An arginine on a short strand of the target, a helix-turn-helix domain-containing protein, offers a positive charge amid a site made of strands, loops and alanine-rich helical surfaces. The binder is a nanobody. All structures and binding changes described here come from computation, and none is confirmed by measurement.

Target sequence: MSKEGAAGVSKTRTSFYRRLYLAHLIATGTDTVVAIMAATGMPRRTAQDTLSALAELDLLCEFEQTPGARHQQGHYRISDWGPINPAWVAAHIDQIRQTLGYP

Starting binder: QVQLQESGGGLVQAGGSLRLSCAASGTSGIIPRMGWYRQAPGKEREFVAAIGYLGITDYADSVKGRFTISRDNAKNTVYLQMNSLKPEDTAVYYCAVRALDPVTYLTKDYWGQGTQVTVSS

Modelled complex:
């Protein structure tokens, strides 16, 4: 797989890997949009779109609002991995991260 | 199966400081999220602060600038440094831990028994 990126990685693989990576980040404690942006460098829109797209994998990711907090404060939680094997994702997480070009 | 041991509560005069600690044991996996909630008499339990595995913090507005949450991943211990304490901070403080099951990669929440913090005027 090429480090030059665009020529060596399909959009299908990149999109799928981003969803897997976000699910793993959420499960392991990087579970707010701000935290995801800080960990990956991705724009807010990309983080939000990828979160919304998790349901396309039959992966349940729920937002938990913080009790007593001002408006929309909260975090995400994976409640069902559906057909995704999270142990496989974790075992390959460095490969997934490098393919996506994240730090 | 996860066990939480809280310490550091007590009685303090307004303007004073306390440091709460909560050590988690009985897990072989990472602990994605650790935090503190509090409950004053006659009120609902409310969020105070939380910290993720990579150290990103979240605070209730009422404690921002006065409280600092931190964690030691090697000891699976979370701390709450509470400065400039007010009588309104009087409550039972509960440690909350979200532990990751390394087989299912789903999380489960565990709660401490609580530690009393009393701030006198």
């Amino acid at each position: 797989m090429s480090k030059e990126g665009a020529a060596g990685v399909s959009k299908t693989r990149t999109s799928f890997y981003r969803r897997l990576y976000l699910a793993h980040l959420i499960a392991t404690g990087t579970d707010t949009v701000v935290a995801i942006m800080a960990a990956t460098g991705m724009p807010r829109r990309t983080a939000q779109d990828t979160l919304s797209a998790l349901a396309e994998l039959d992966l349940l990711c729920e937002f938990e609002q913080t009790p007593g907090a001002r408006h929309q404060q909260g975090h995400y939680r994976i409640s069902d991995w559906g057909p995704i094997n999270p142990a496989w994702v974790a075992a390959h997480i460095d490969q997934i991260r490098q393919t996506l070009g994240y730090p | 199966q996860v066990q939480l041991q809280e310490s550091g509560g007590g009685l303090v005069q307004a303007g004073g400081s306390l440091r709460l600690s909560c050590a988690a044991s009985g897990t072989s996996g990472i602990i994605p999220r650790m935090g503190w909630y509090r409950q004053a008499p006659g009120k609902e339990r409310e969020f105070v602060a939380a910290i993720g595995y990579l150290g990103i913090t979240d605070y209730a507005d009422s404690v921002k600038g006065r409280f600092t949450i931190s964690r030691d991943n090697a000891k699976n211990t979370v701390y709450l440094q509470m400065n400039s304490l007010k009588p309104e901070d009087t409550a039972v403080y509960y440690c909350a831990v979200r532990a990751l099951d390394p087989v299912t990669y789903l999380t489960k929440d565990y709660w401490g028994q609580g530690t009393q913090v009393t701030v006198s005027s």

Numbering is sequential along each chain and follows no antibody scheme. In the starting model, the binder's CDR3 meets that arginine, R77, and reaches target W81. CDR1 lies against target T28 and D31, CDR2 against A35 and Q73, and the framework against T66, P67 and R70. Each variant edits the template, meaning the best design so far, and is compared with it.

With D58->N/L100->Y, predicted binding gets much worse, and no reliable pose emerges. In the template, D58 of CDR2 hydrogen-bonds to target Q73, and L100 of CDR3 rests on A27. Asparagine removes a charge, while tyrosine may crowd the helix, but the pairing hides which matters.

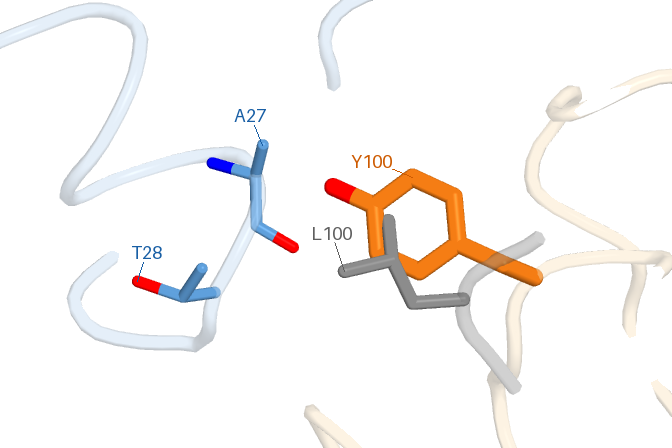
L100->Y overlaid on the template's pose near target A27 and T28, with the old side chain gray, the new one orange and target residues blue. These views use one predicted model apiece and draw its polar contacts as dashes; a bond that most other predictions lack is treated as absent in the text.

The R33->Q/T107->Q variant is predicted to bind far more loosely than the template. R33 of CDR1 forms a salt bridge with target D31 and leans on H75, while T107 of CDR3 hydrogen-bonds to R77. Glutamine cannot supply the salt bridge and is longer than threonine, either of which could explain why the complex is no longer modelled convincingly.

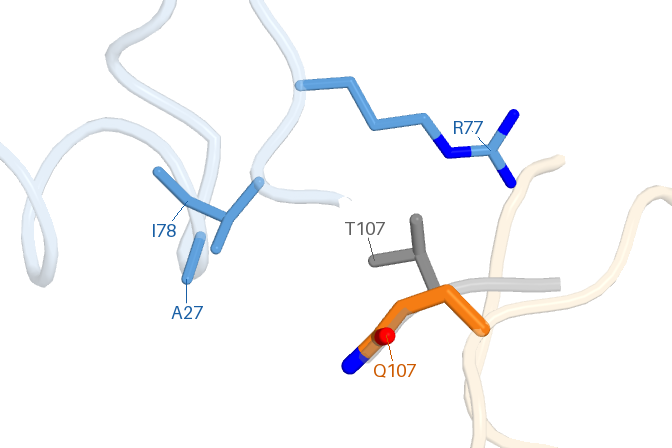
T107->Q overlaid on the template's pose near target A27, R77 and I78.

For Y59->Q/T107->Y, the computed effect is strongly unfavorable. Y59 of CDR2 bonds to target Q73 through its backbone, which glutamine could in principle also do. The likelier problem is a large ring replacing the small threonine beside R77, although the variant has no dependable pose in which to check this.

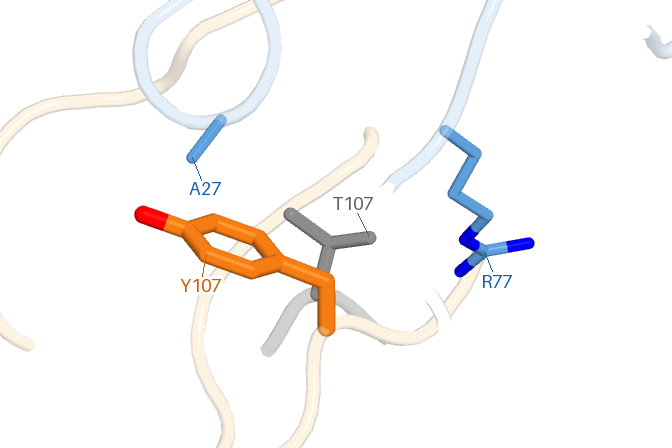
T107->Y overlaid on the template's pose near target A27 and R77.

The modelled binding of D58->L/K108->R falls far below the template's, and its placement is uncertain. Leucine cannot make the side-chain hydrogen bond that aspartate can offer target Q73. K108 of CDR3 only grazes target R77, and arginine keeps a positive charge near that like charge.

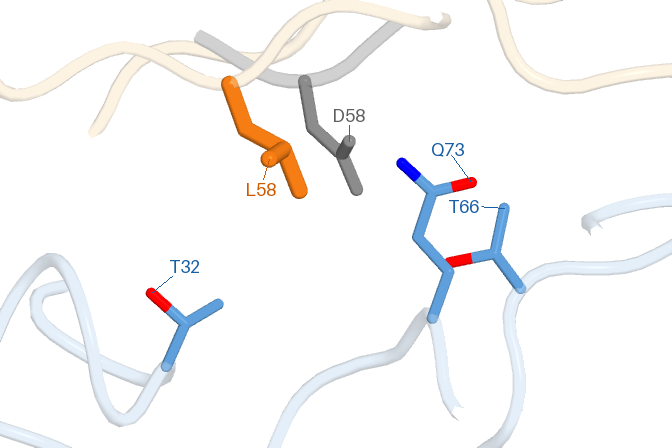
D58->L with target T32, T66 and Q73.

The model predicts that R98->Q/L106->F greatly weakens the interface, leaving no trustworthy pose. R98 of CDR3 forms a salt bridge with target E64, hydrogen-bonds to H75 and lies against R77 despite their like charges. Glutamine relieves that repulsion but gives up the bridge. L106 fits against target I78, S79 and W81, where a rigid phenyl ring may be too bulky.

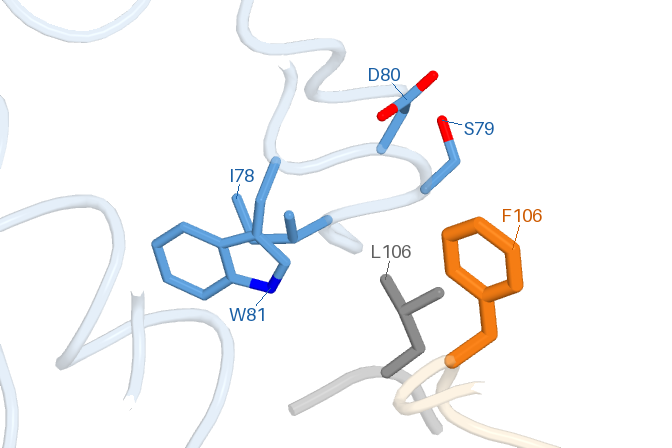
L106->F overlaid on the template's pose near target I78, S79, D80 and W81.

There is reason to expect that L106->R/T107->V makes binding much weaker. Arginine brings a charge to the largely nonpolar contact with target I78 and W81. Valine keeps threonine's shape but lacks a hydroxyl to bond with R77. Either change could account for the lack of a credible pose.

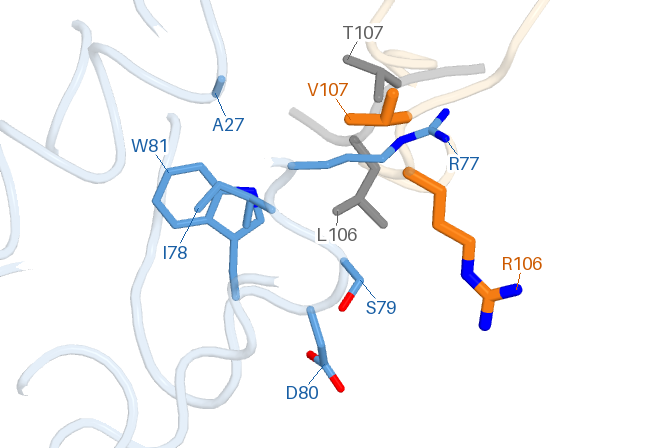
L106->R/T107->V overlaid on the template's pose near target R77, I78 and W81.

As for R98->V/D109->I, predicted binding drops sharply, with no settled pose. Both edits remove CDR3 salt bridges, from R98 to target E64 and from D109 to target R77. Nonpolar replacements would leave those target charges without their partners, a plausible cause of the loss.

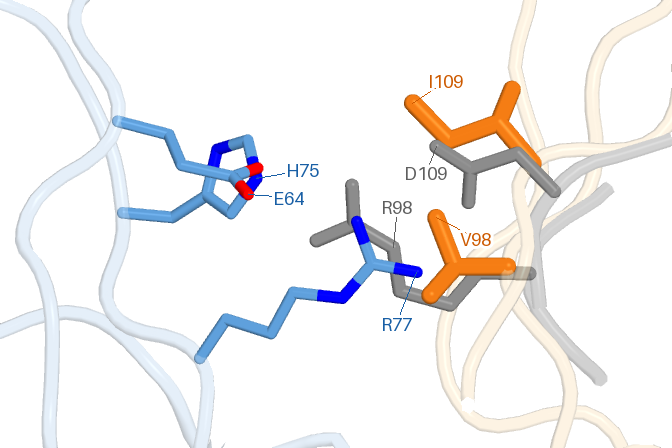
R98->V/D109->I overlaid on the template's pose near target E64, H75 and R77.

The I56->V/Y59->R variant is predicted to bind more tightly than the template. Valine, one carbon smaller, keeps the CDR2 contact with target A35. R59 only brushes Q73, so the backbone hydrogen bond made by Y59 appears dispensable. Elsewhere, framework F47 gains contact with target P67, and D58 gains a hydrogen bond to T66. The benefit may come from this reseating against the target's loop, though neither edit can be credited alone. This variant becomes the template.

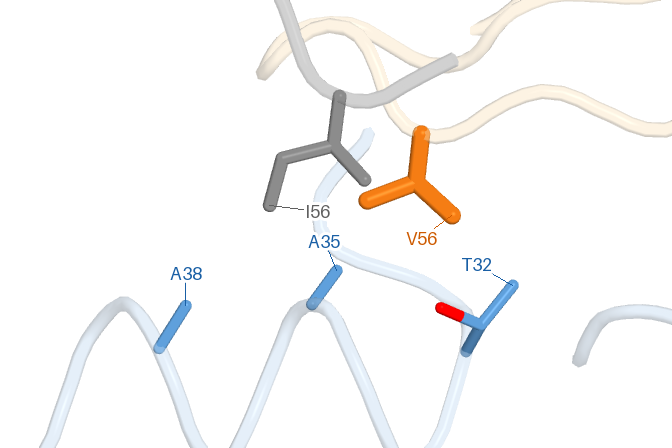
I56->V with target T32, A35 and A38.

I30->A/T104->S is computed to be highly unfavorable and yields no clear pose. I30 of CDR1 sits against target T28, and alanine offers much less nonpolar surface. T104 of CDR3 has only glancing contact with W81 and P86, so any cost of serine there may involve the loop's shape.

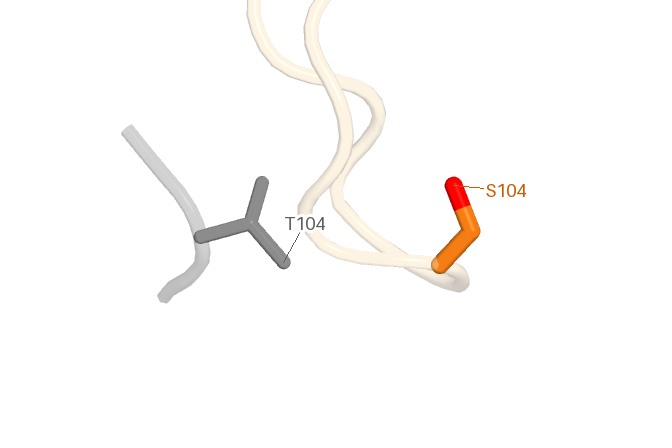
T104->S overlaid on the template's pose, with no target residue close enough to be drawn.

In predicted binding, R98->T/Y105->I underperforms the template by a wide margin and cannot be placed reliably. Threonine gives up the salt bridge to target E64. Y105 of CDR3 spreads across target W81, P86 and A90 and bonds to W81 through its backbone. Isoleucine could keep that bond but lacks the flat ring that suits tryptophan and proline surfaces.

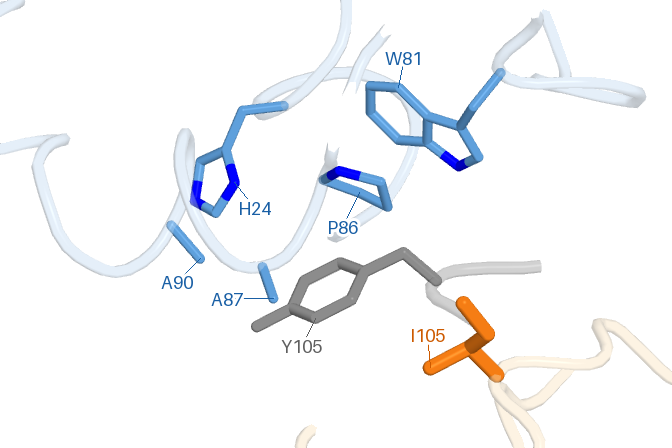
Y105->I overlaid on the template's pose near target W81, P86, A87 and A90.

According to the prediction, L54->R/R98->E severely weakens the interface, and the pose is unresolved. L54 of CDR2 touches target T30, and arginine trades that compact nonpolar group for a long charged one. Glutamate at 98 might attract target R77 but would face the like charge of E64. Every replacement of R98 so far removes the positive charge, which suggests that pairing with E64 outweighs repulsion from R77, although each comes with a second edit.

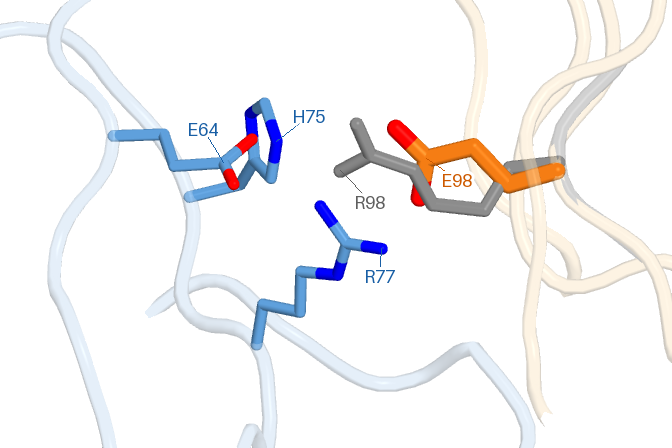
R98->E overlaid on the template's pose near target E64, H75 and R77.

V56->R/V103->E is expected to make binding far weaker, with no convincing pose. The contact with target A35 accommodates isoleucine or valine, and a long charged arginine probably suits it poorly. V103 of CDR3 has no persistent target contact, so the contacts say little about glutamate there.

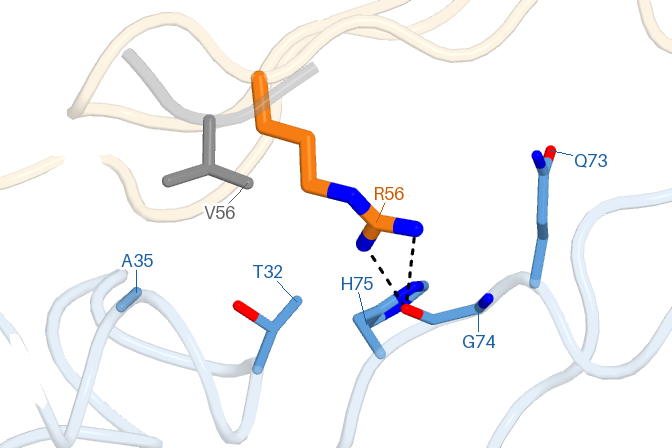
V56->R with target T32, A35, Q73, G74 and H75.

With P32->S/R33->N, predicted binding gets worse. Serine keeps the CDR1 contact with target T28, but N33 only skims G29 and D31, losing the salt bridge to D31 and the contact with H75. Farther away, binder Y53 loses its backbone hydrogen bond and packing with target G29, and F47 loses P67. The missing bridge, or a looser loop without proline, may shift the whole binder.

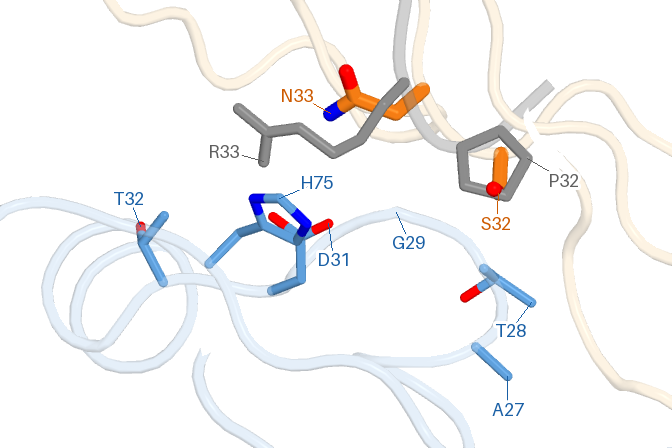
P32->S/R33->N with target T28, G29, D31 and H75.

The Y53->H/L100->A variant is expected to be a much looser binder than the template and has no well-defined pose. Y53 of CDR2 lies against target G29 and bonds to it backbone to backbone. Histidine could keep the bond but covers less surface, and alanine at 100 may not reach target A27. Since tyrosine at 100 also belongs to a variant predicted to be weaker, an intermediate size may fit best there.

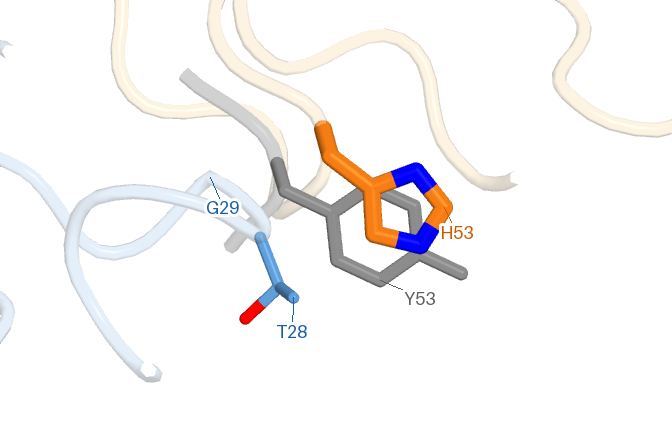
Y53->H with target T28 and G29.

For T57->N/K108->S, the computed effect is favorable. Position 57 in CDR2 has no lasting target contact before or after the edit. K108 has none in this template, and S108 just grazes target R77, so direct contacts do not explain the gain. Removing a positive charge near R77 may help, consistent with the poor result when arginine occupies 108, but neither comparison isolates the position. Both edits pass into the template.

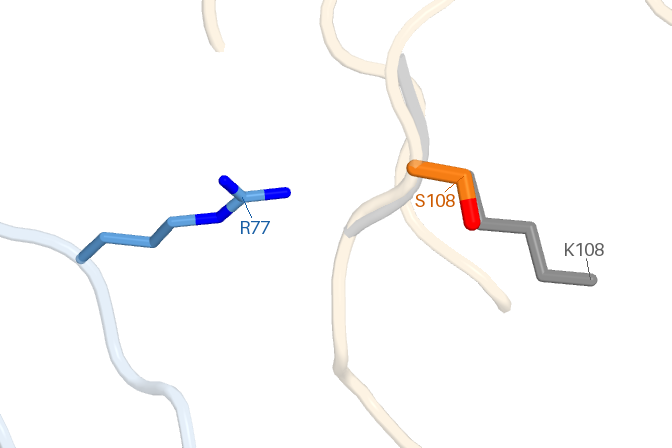
K108->S with target R77.

The modelled binding of P32->Y/D58->N falls well short of the template's, without a reliable pose. Tyrosine puts a large ring where proline fits against target T28 and frees the CDR1 backbone. D58 now hydrogen-bonds to target T66, and neutral asparagine may be a weaker acceptor. All variants that replace D58 do poorly, though none replaces it alone.

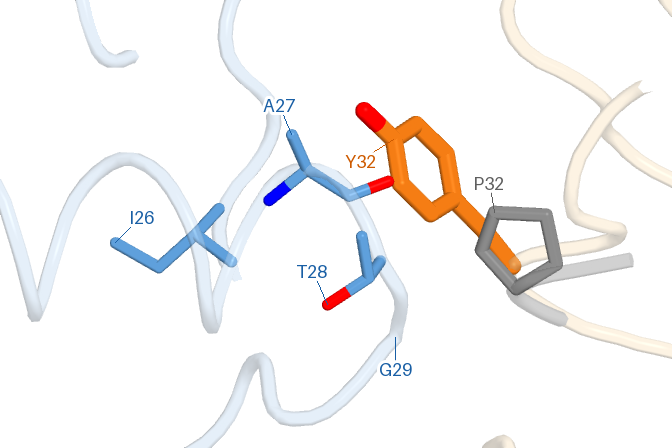
P32->Y overlaid on the template's pose near target I26, A27, T28 and G29.

The best design overall carries I56->V/T57->N/Y59->R/K108->S. It is predicted to bind far better than the starting binder, with moderate confidence in the modelled interface.

Final binder: QVQLQESGGGLVQAGGSLRLSCAASGTSGIIPRMGWYRQAPGKEREFVAAIGYLGVNDRADSVKGRFTISRDNAKNTVYLQMNSLKPEDTAVYYCAVRALDPVTYLTSDYWGQGTQVTVSS

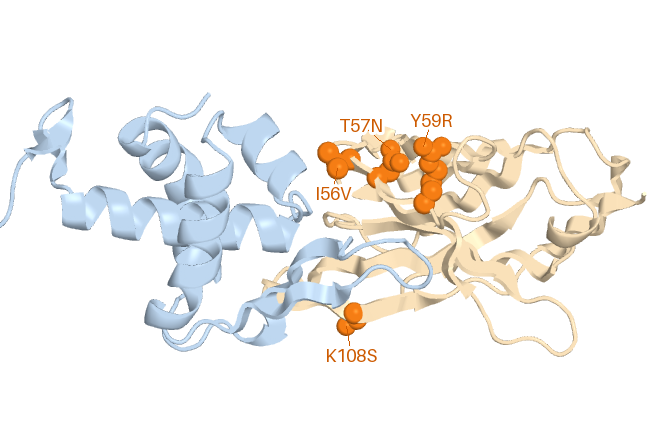
The final complex, with the target pale blue, the binder pale orange and side chains that differ from the start as orange spheres.

Because every variant pairs two edits, preferences at single positions remain inferences. The predictions favor a binder that matches the target's charges: arginine at 33 for target D31, arginine at 98 for E64 and H75, and aspartate at 109 for R77. They also favor hydrogen bonds from binder T107 to target R77 and from binder D58 to target T66.

Around this polar network, the favored side chains are nonpolar and closely fitted. Binder Y105 and L106 cover the target surface around W81, I30 and P32 meet T28, Y53 and L54 meet G29 and T30, and F47 lies on T66 and P67. A small branched residue at 56 suits target V34 and A35.

The predictions argue against removing salt bridges, adding bulk at binder positions 32, 100, 106 or 107, trimming 30 or 100 to alanine, and placing charge at 54, 56 or 106. The room for change appears to lie at the edges, with a conservative edit at 56, new polar residues at 57 and 59, and a small neutral residue at 108 beside target R77.